Engineer: The site on Toxin CcdB from Enterovirga rhinocerotis mixes exposed hydrophobic side chains with both positive and negative charges. An antibody Fv has to cover the greasy parts without stranding the charged ones.

The target is: MRQFSVCRLKGRSGTLSGRLVVVLQHDLLSDLRTRIVAPLLSLTEADAIGRIAPEVAFGGRRYRLCLYELMTIDISSLSEPSGTVDVHDAVMRGIDQIFAGV

The starting Fv is: VH: QVQLVQSGAEVKKPGASVKVSCRASGYTVSTVAISWVRQAPGQGLEWMGWIVHEFDIEDYSQKLQGRVTMTTDTSTNTVYMELRTLQSDDTAVYYCARGLEDEDSAYFLGNFDVWGQGTTVTVSS VL: DVVMTQSPLSLPVTLGQPASISCRSSQSRLLFGRKLQVNWFQQGPGQSPRRLIYKTSNRASGVPDRFSGSGSGTDFTLKISRVEAEDVGVYYCMQGSDGPYTFGGGTKVEIK

In silico complex, binder last:
Amino acid sequence: MRQFSVCRLKGRSGTLSGRLVVVLQHDLLSDLRTRIVAPLLSLTEADAIGRIAPEVAFGGRRYRLCLYELMTIDISSLSEPSGTVDVHDAVMRGIDQIFAGV
Amino acid sequence: QVQLVQSGAEVKKPGASVKVSCRASGYTVSTVAISWVRQAPGQGLEWMGWIVHEFDIEDYSQKLQGRVTMTTDTSTNTVYMELRTLQSDDTAVYYCARGLEDEDSAYFLGNFDVWGQGTTVTVSS
Amino acid sequence: DVVMTQSPLSLPVTLGQPASISCRSSQSRLLFGRKLQVNWFQQGPGQSPRRLIYKTSNRASGVPDRFSGSGSGTDFTLKISRVEAEDVGVYYCMQGSDGPYTFGGGTKVEIK
């Protein structure tokens, strides 16, 4: 799983089977068995919350990348990537807001 | 015309298995979620689980975990549900239903826009 | 699991009059802060269920505009503005956003 890959959660206790997630974890950490991800939710499911939920286009649809809902997922519970998103700057701005308040 | 057509009625003894088929027409079954829902006589609807073949995803209700398996045959555009170790309280009508994405929703969810006609399974000693 | 509780269990109605079915969920939010959404299905006697309402308030294709859905939080409602004879059957609400998907117990609508 490379950073900014789009995967689906596999059916597991305590996870949302089939929902899209984006890998946020940097590739330098790829030896870990887990990945830090954030969900892609439809615009009707997720509130517009500025920089902590930026809009992202993927697969011909629009989503909110809900950075305030980070998860740590075992790599075995992630599907093969179905693509990537170009979200580096949006993610960094959102993460800064979440953790540093800027 | 999109349709789900299920296999015919089954009569089984306790301890046996049943495998119900659900054939899709008008779309490719492997790219959508197919749920199975059952209804005991005079009772409400109970979700059993779902499969999305394209992503190797399957999830089953906790009650049925270990007894149910869902599979897809892409060459015949058909999903199967197998329920093992049947008991009398497994007597029900079994439905397959499609979970289709609409314009802005995730494609698995219980929007069940197309239902099969149902398959009656009777478990009697 | 999210528990969906419907009321009433039985709803006798007069033709041409409004009807209202209530559905209450055991929680208002799902994982990731998502709002709970409810689908509504109708099952006529001896028939498969059919979808009426999805995502709380959207009518499915081919559903007459006398059917409407509303609600938020834990409280959801299906309304029929003027009941017609073909509306008889059992109505189910369902939480379909997260597995396991859960149905309400059903509301039987019949003409009195």

Analyst: All structures and binding outcomes here come from computation, not experiment. Numbering runs sequentially along each chain, and residues without a heavy-chain or light-chain label belong to the target. Each step is compared with the template, the best design so far.

Engineer: Heavy-chain A106, in CDR-H3, only grazes R19. Tell me what A106->G does to predicted affinity.

Analyst: Raises it, so this becomes the template. The glycine backbone hydrogen-bonds to R8, and heavy-chain Y107 gains a bond to the S17 backbone. Losing the methyl group probably lets the loop settle closer.

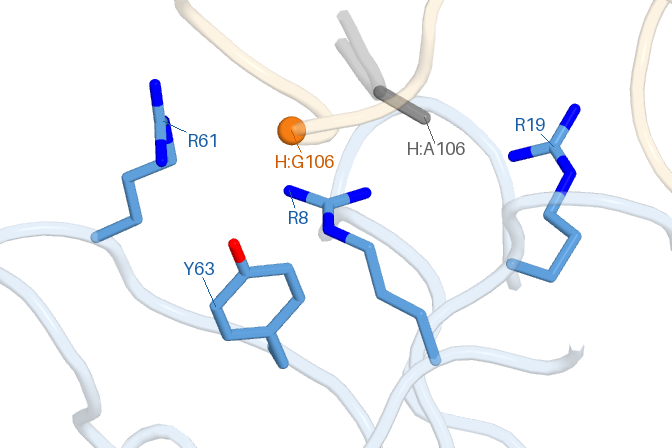
Heavy-chain A106->G near R8, R19, R61 and Y63, with the old side chain gray, the new one orange and target residues blue. Only one of the repeated predictions is pictured each time, with dashes for its possible hydrogen bonds; the description keeps to bonds found in a majority of the models.

Engineer: Besides that bond to S17, heavy-chain Y107 rests against G18 and R19. Would the Y107->I variant be a stronger or a weaker candidate?

Analyst: Much stronger, the prediction says, and it is carried forward. Isoleucine packs against R19 and L20, while heavy-chain S105 gains a backbone hydrogen bond with Y63. A compact, branched hydrocarbon seems to fit here better than a long phenol.

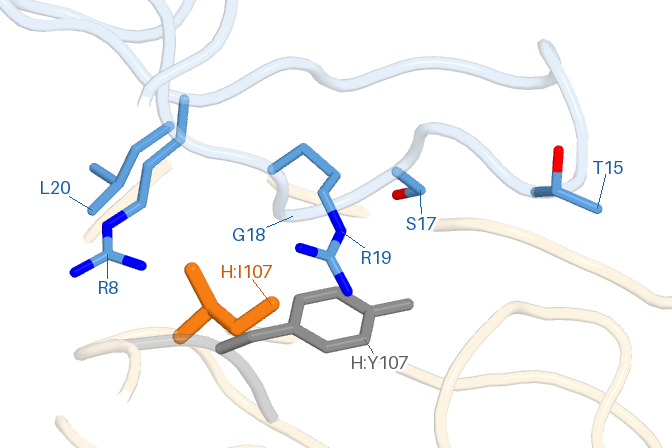
Heavy-chain Y107->I among R8, S17, G18, R19 and L20.

Engineer: Light-chain G99, in CDR-L3, makes a backbone-to-backbone hydrogen bond with T15. Is G99->D deleterious?

Analyst: No, it is predicted to be neutral, and the template stays. Aspartate lies against G14 and has a backbone hydrogen bond with T15. It finds no charged partner, so this may be an even exchange.

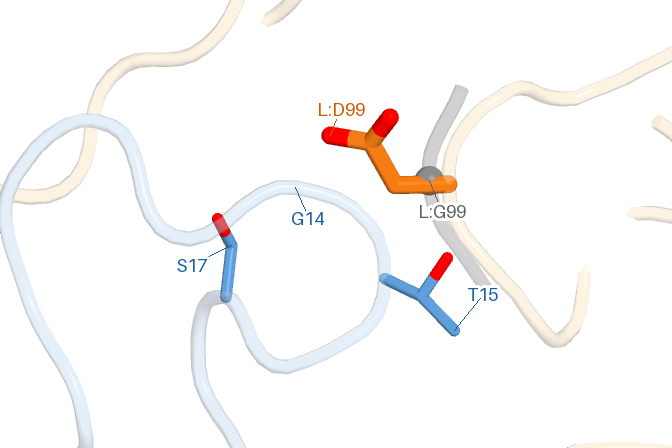
Light-chain G99->D beside G14, T15 and S17.

Engineer: In CDR-L1, light-chain L31 touches T15 and L16, and light-chain F32 touches L16, P39, L41, E69 and M71. Would the Fv bind better or worse after L31->P/F32->W?

Analyst: Better, as modelled, and both mutations join the template. Proline keeps only L16, while tryptophan keeps all the phenylalanine's partners and adds L9 and R19. The larger ring may cover this mostly hydrophobic patch more fully, and proline may stiffen the loop, but their contributions cannot be separated.

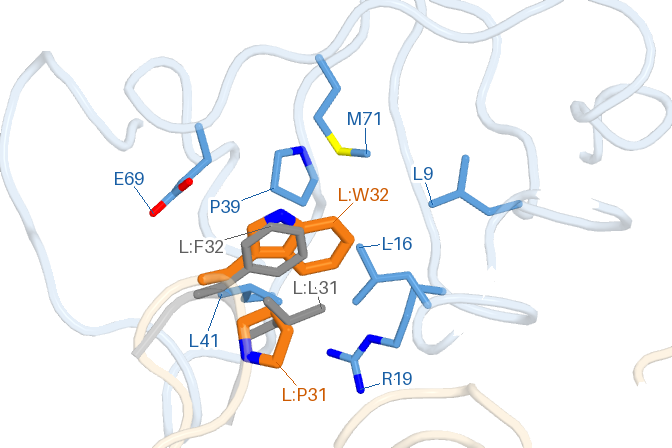
Light-chain L31->P/F32->W with L9, L16, R19, P39, L41, E69 and M71.

Engineer: Heavy-chain E101 forms salt bridges with R8 and R61. Is binding gained or reduced with E101->Y?

Analyst: Sharply reduced in the prediction, so the glutamate stays. Tyrosine packs against R8 and hydrogen-bonds to it, and heavy-chain E103 picks up a salt bridge with R61, but CDR-H3 loses contacts with L20, S42 and Y63. A bulky neutral ring is probably a poor substitute for a carboxylate between two arginines.

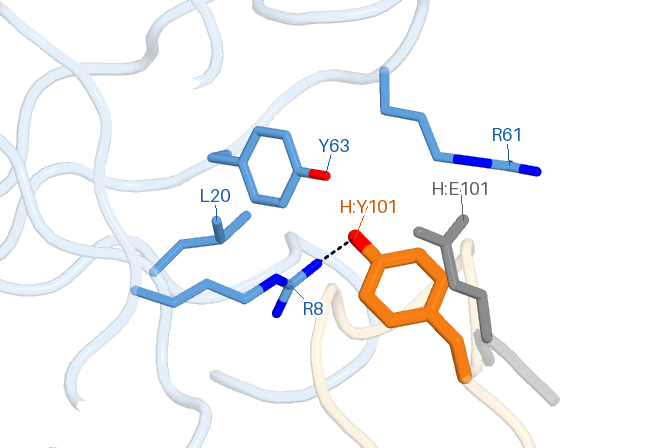
Heavy-chain E101->Y near R8, L20, R61 and Y63.

Engineer: Heavy-chain D56, in CDR-H2, pairs with K10, and heavy-chain I107 sits on R19 and L20. Would D56->K/I107->L strengthen the grip?

Analyst: No, the modelled grip is far weaker, and neither is kept. The lysine only brushes K10 and E80, and the leucine holds R19 but loses L20. Either the charge reversal or the shifted branch point could be responsible, or both.

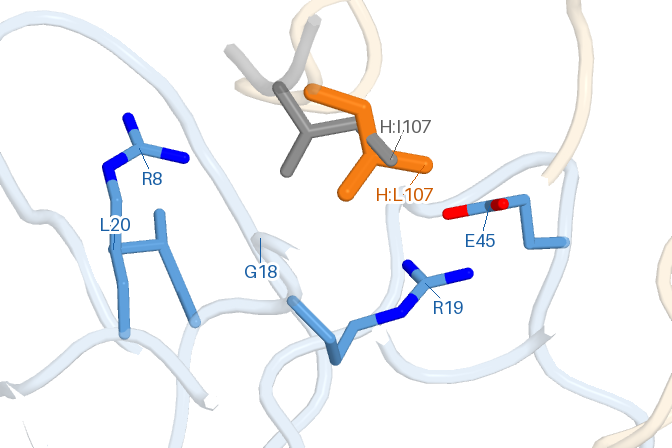
Heavy-chain I107->L with R8, G18, R19, L20 and E45.

Engineer: Heavy-chain E58 has no lasting contact with the target. What does E58->S do to affinity?

Analyst: Leaves predicted affinity about the same, so the template stands. Serine makes no consistent contact either, which suggests this side chain contributes little.

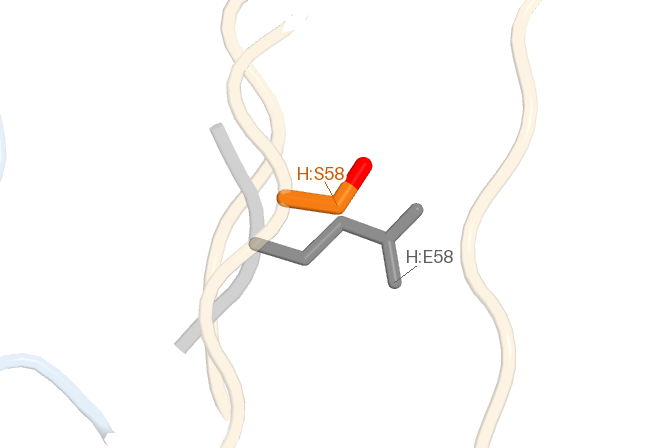
Heavy-chain E58->S, with no target residue near enough to draw.

Engineer: Heavy-chain F55 leans on R8. Is the F55->Y variant a stronger or a weaker candidate?

Analyst: Neither; it is predicted to be equivalent and is not adopted. Tyrosine leans on R8 too. Either ring can presumably lie against the arginine, and the hydroxyl finds no evident partner.

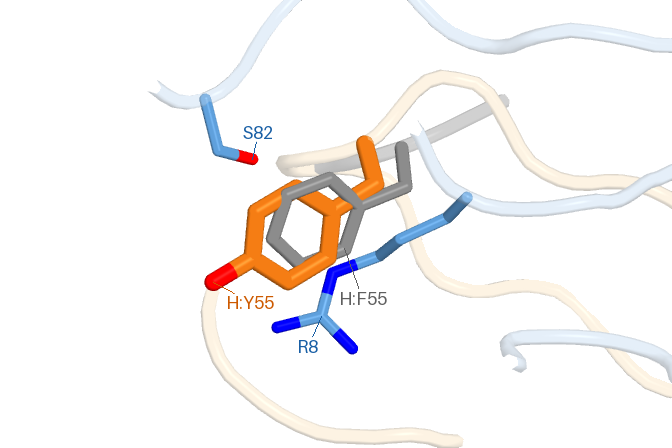
Heavy-chain F55->Y near R8 and S82.

Engineer: Back to light-chain G99 and its backbone bond with T15. Is G99->P deleterious?

Analyst: No, it is neutral in the model, and glycine remains. Proline has no backbone NH, and the hydrogen bond gives way to packing against T15, perhaps a fair trade.

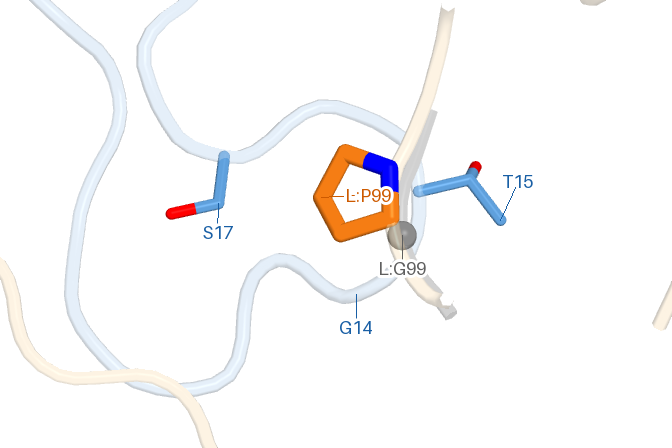
Light-chain G99->P beside G14, T15 and S17.

Engineer: Heavy-chain D104 hydrogen-bonds to S42 and T44, and heavy-chain S105 has its backbone bond with Y63. Is binding better or worse after D104->N/S105->Q?

Analyst: Far worse, by the prediction, so the pair is dropped. Asparagine just skims S42, and glutamine lies against S42 and E45 without the Y63 bond. Heavy-chain I107 also loses L20, suggesting a displaced loop, though this step cannot say which mutation is responsible.

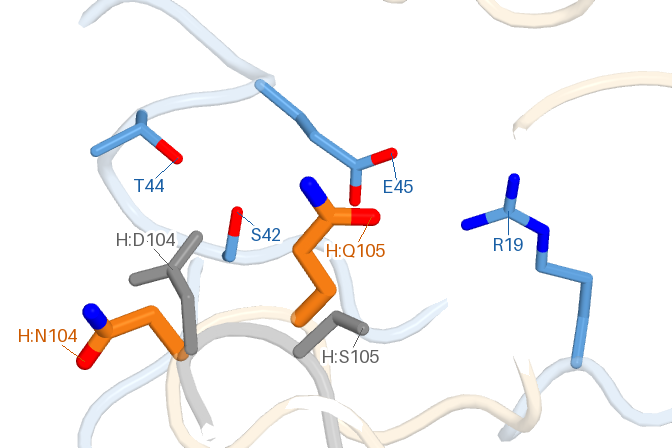
Heavy-chain D104->N/S105->Q near R19, S42, T44 and E45.

Engineer: Heavy-chain E101 bridges R8 and R61, while heavy-chain D102 hardly reaches R61. Is binding gained or reduced with E101->T/D102->N?

Analyst: Predicted binding is greatly reduced, and the template stays. Threonine only grazes the two arginines, and asparagine remains marginal to R61. Removing two negative charges beside this basic patch is the likely cost, though I cannot apportion it.

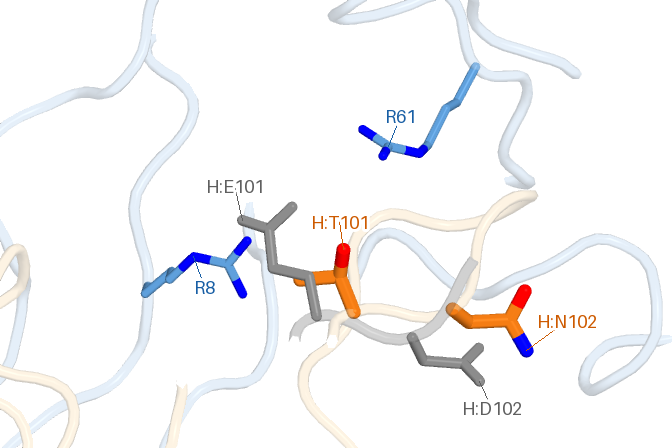
Heavy-chain E101->T/D102->N with R8 and R61.

Engineer: Light-chain R34 packs against R19, L41 and E45, with its positive charge close to that of R19. Would R34->D strengthen the grip?

Analyst: No, it weakens the predicted grip and is not kept. Aspartate forms a salt bridge with R19 and still touches L41, but now faces the like charge of E45. It probably swaps one repulsion for another while giving up the long side chain's packing.

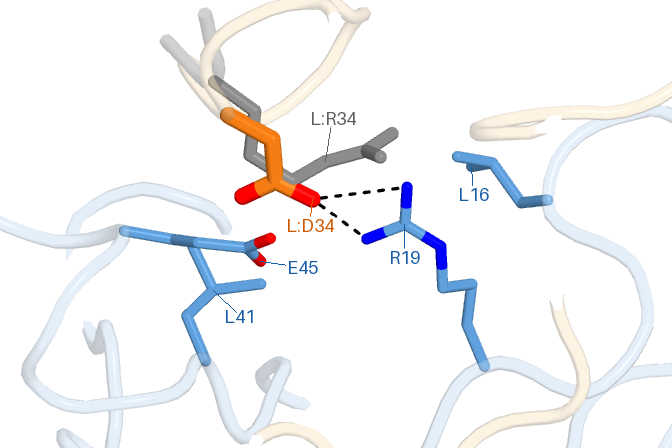
Light-chain R34->D among L16, R19, L41 and E45.

Engineer: Heavy-chain D102 has just that glancing contact with R61. Tell me what D102->A does to affinity.

Analyst: Lowers it steeply in the model, so aspartate stays. Alanine makes no steady contact, and heavy-chain E101 loses both salt bridges. The aspartate's own contacts do not explain so large a drop; it may shape the loop or attract the arginines from a distance.

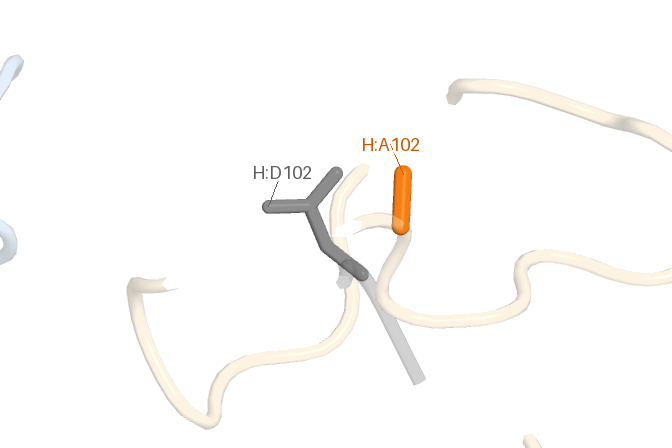
Heavy-chain D102->A, with no target residue within drawing range.

Engineer: Consider heavy-chain D104, bonded to S42 and T44. Would the D104->S variant be stronger or weaker?

Analyst: Neither; the predictions are comparable, and the template holds. Serine loses both hydrogen bonds and only brushes S42, R61 and Y63. Those bonds may be worth little more than bonds to water.

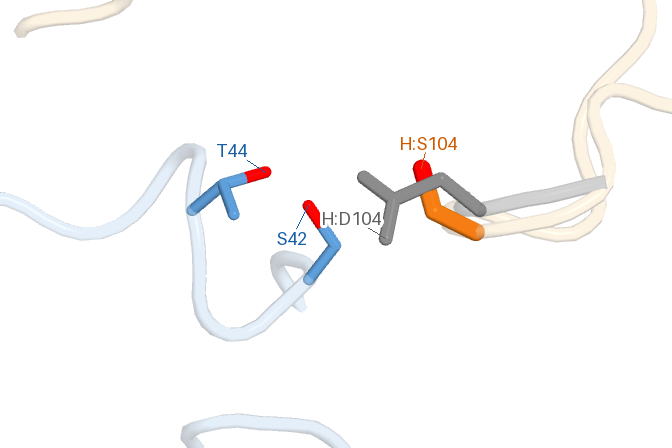
Heavy-chain D104->S beside S42 and T44.

Engineer: Heavy-chain S105 makes the backbone bond with Y63. Is S105->D deleterious?

Analyst: Yes, it is predicted to be deleterious, so serine stays. Aspartate keeps that bond and packs against S42, but brings a negative charge close to E45. Repulsion or the added bulk could explain the loss.

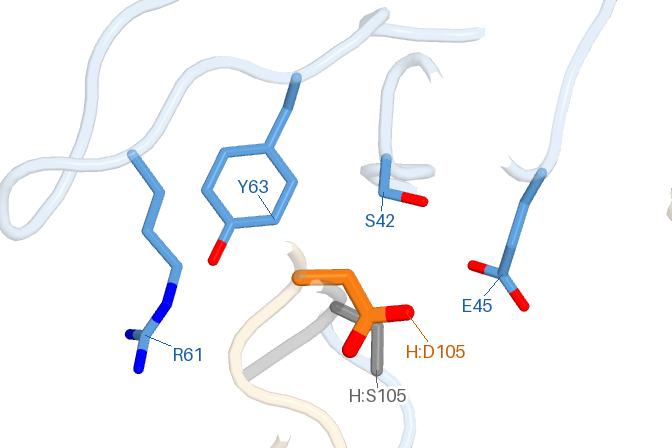
Heavy-chain S105->D with S42, E45, R61 and Y63.

Engineer: Light-chain R29 lightly touches D47. Would the Fv bind better or worse after R29->Q?

Analyst: Neither, predicted binding is similar, and the template is unchanged. Glutamine has no stable contact, so this position looks peripheral. The model also loses the heavy-chain E101 salt bridges while gaining contacts with K10, G14 and S17, a warning against explaining an outcome by any one contact.

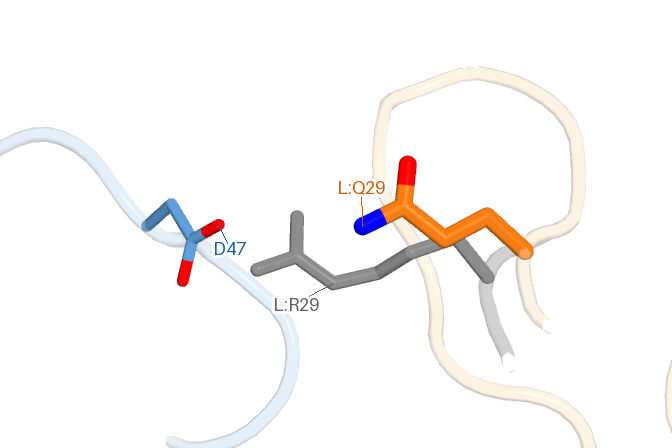
Light-chain R29->Q near D47.

Engineer: Heavy-chain D104 still bonds to S42 and T44 in the template. Is binding gained or reduced with D104->N alone?

Analyst: Neither; predicted binding is essentially unchanged, and the mutation is not adopted. Like serine, asparagine merely skims S42, R61 and Y63. The earlier double mutation's large loss therefore points to heavy-chain S105->Q, alone or in combination.

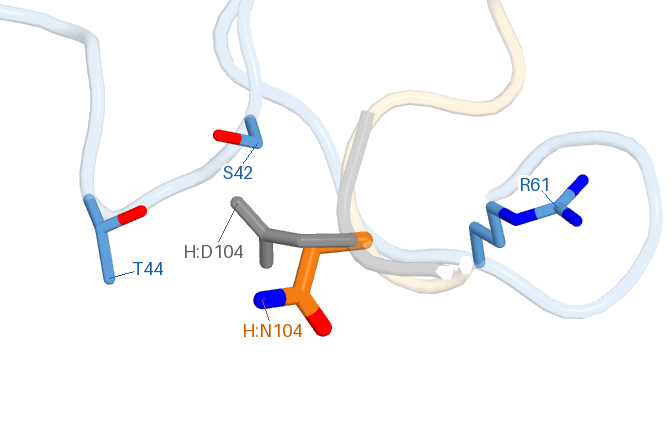
Heavy-chain D104->N near S42, T44 and R61.

Engineer: Light-chain G99 retains its backbone bond with T15. Would G99->V strengthen the grip?

Analyst: Yes, it strengthens predicted binding and becomes the template. Valine gives up that bond and only lightly touches G14, T15 and S17, so the contacts do not explain the gain. Its branched side chain may favor a loop shape that aspartate and proline do not.

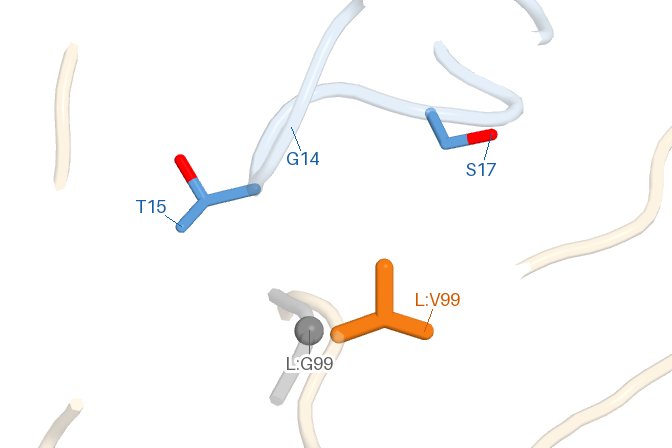
Light-chain G99->V beside G14, T15 and S17.

Engineer: Which design is best overall?

Analyst: That one, combining heavy-chain A106->G/Y107->I with light-chain L31->P/F32->W/G99->V. It is predicted to bind far better than the starting Fv, with a confidently modelled interface.

Its sequences are: VH: QVQLVQSGAEVKKPGASVKVSCRASGYTVSTVAISWVRQAPGQGLEWMGWIVHEFDIEDYSQKLQGRVTMTTDTSTNTVYMELRTLQSDDTAVYYCARGLEDEDSGIFLGNFDVWGQGTTVTVSS VL: DVVMTQSPLSLPVTLGQPASISCRSSQSRLPWGRKLQVNWFQQGPGQSPRRLIYKTSNRASGVPDRFSGSGSGTDFTLKISRVEAEDVGVYYCMQGSDVPYTFGGGTKVEIK

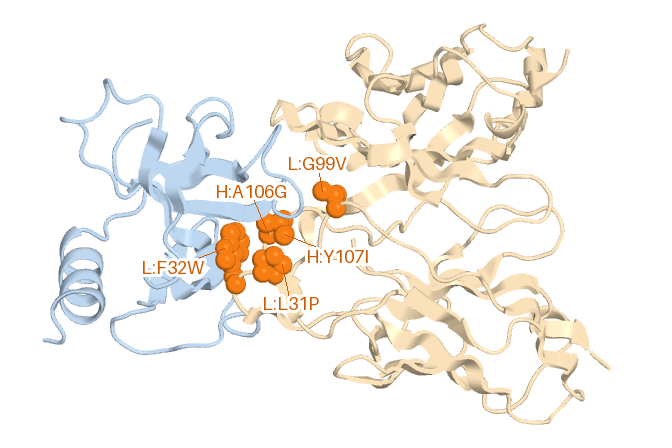
The whole final complex, with the target pale blue, the Fv pale orange and side chains that differ from the start as orange spheres.

Engineer: So what does this target want from a binder?

Analyst: The predictions favor well-fitted hydrophobic side chains alongside an acidic CDR-H3. Heavy-chain I107 packs against R19 and L20, and light-chain W32, introduced together with light-chain P31, covers the patch formed by L9, L16, P39, L41 and M71. Heavy-chain positions 101 and 102 do best as acids near R8 and R61, and heavy-chain 105 and 106 as serine and glycine, small residues with backbone bonds to Y63 and R8. Valine is favored at light-chain 99, for unclear reasons.

Heavy-chain 55 accepts phenylalanine or tyrosine, and heavy-chain 58 and 104 and light-chain 29 tolerate the polar replacements tried. The predictions argue against removing the acids at heavy-chain 101 and 102, enlarging heavy-chain 105, combining lysine at heavy-chain 56 with leucine at heavy-chain 107, or placing a carboxylate next to E45, even when it gains a salt bridge with R19.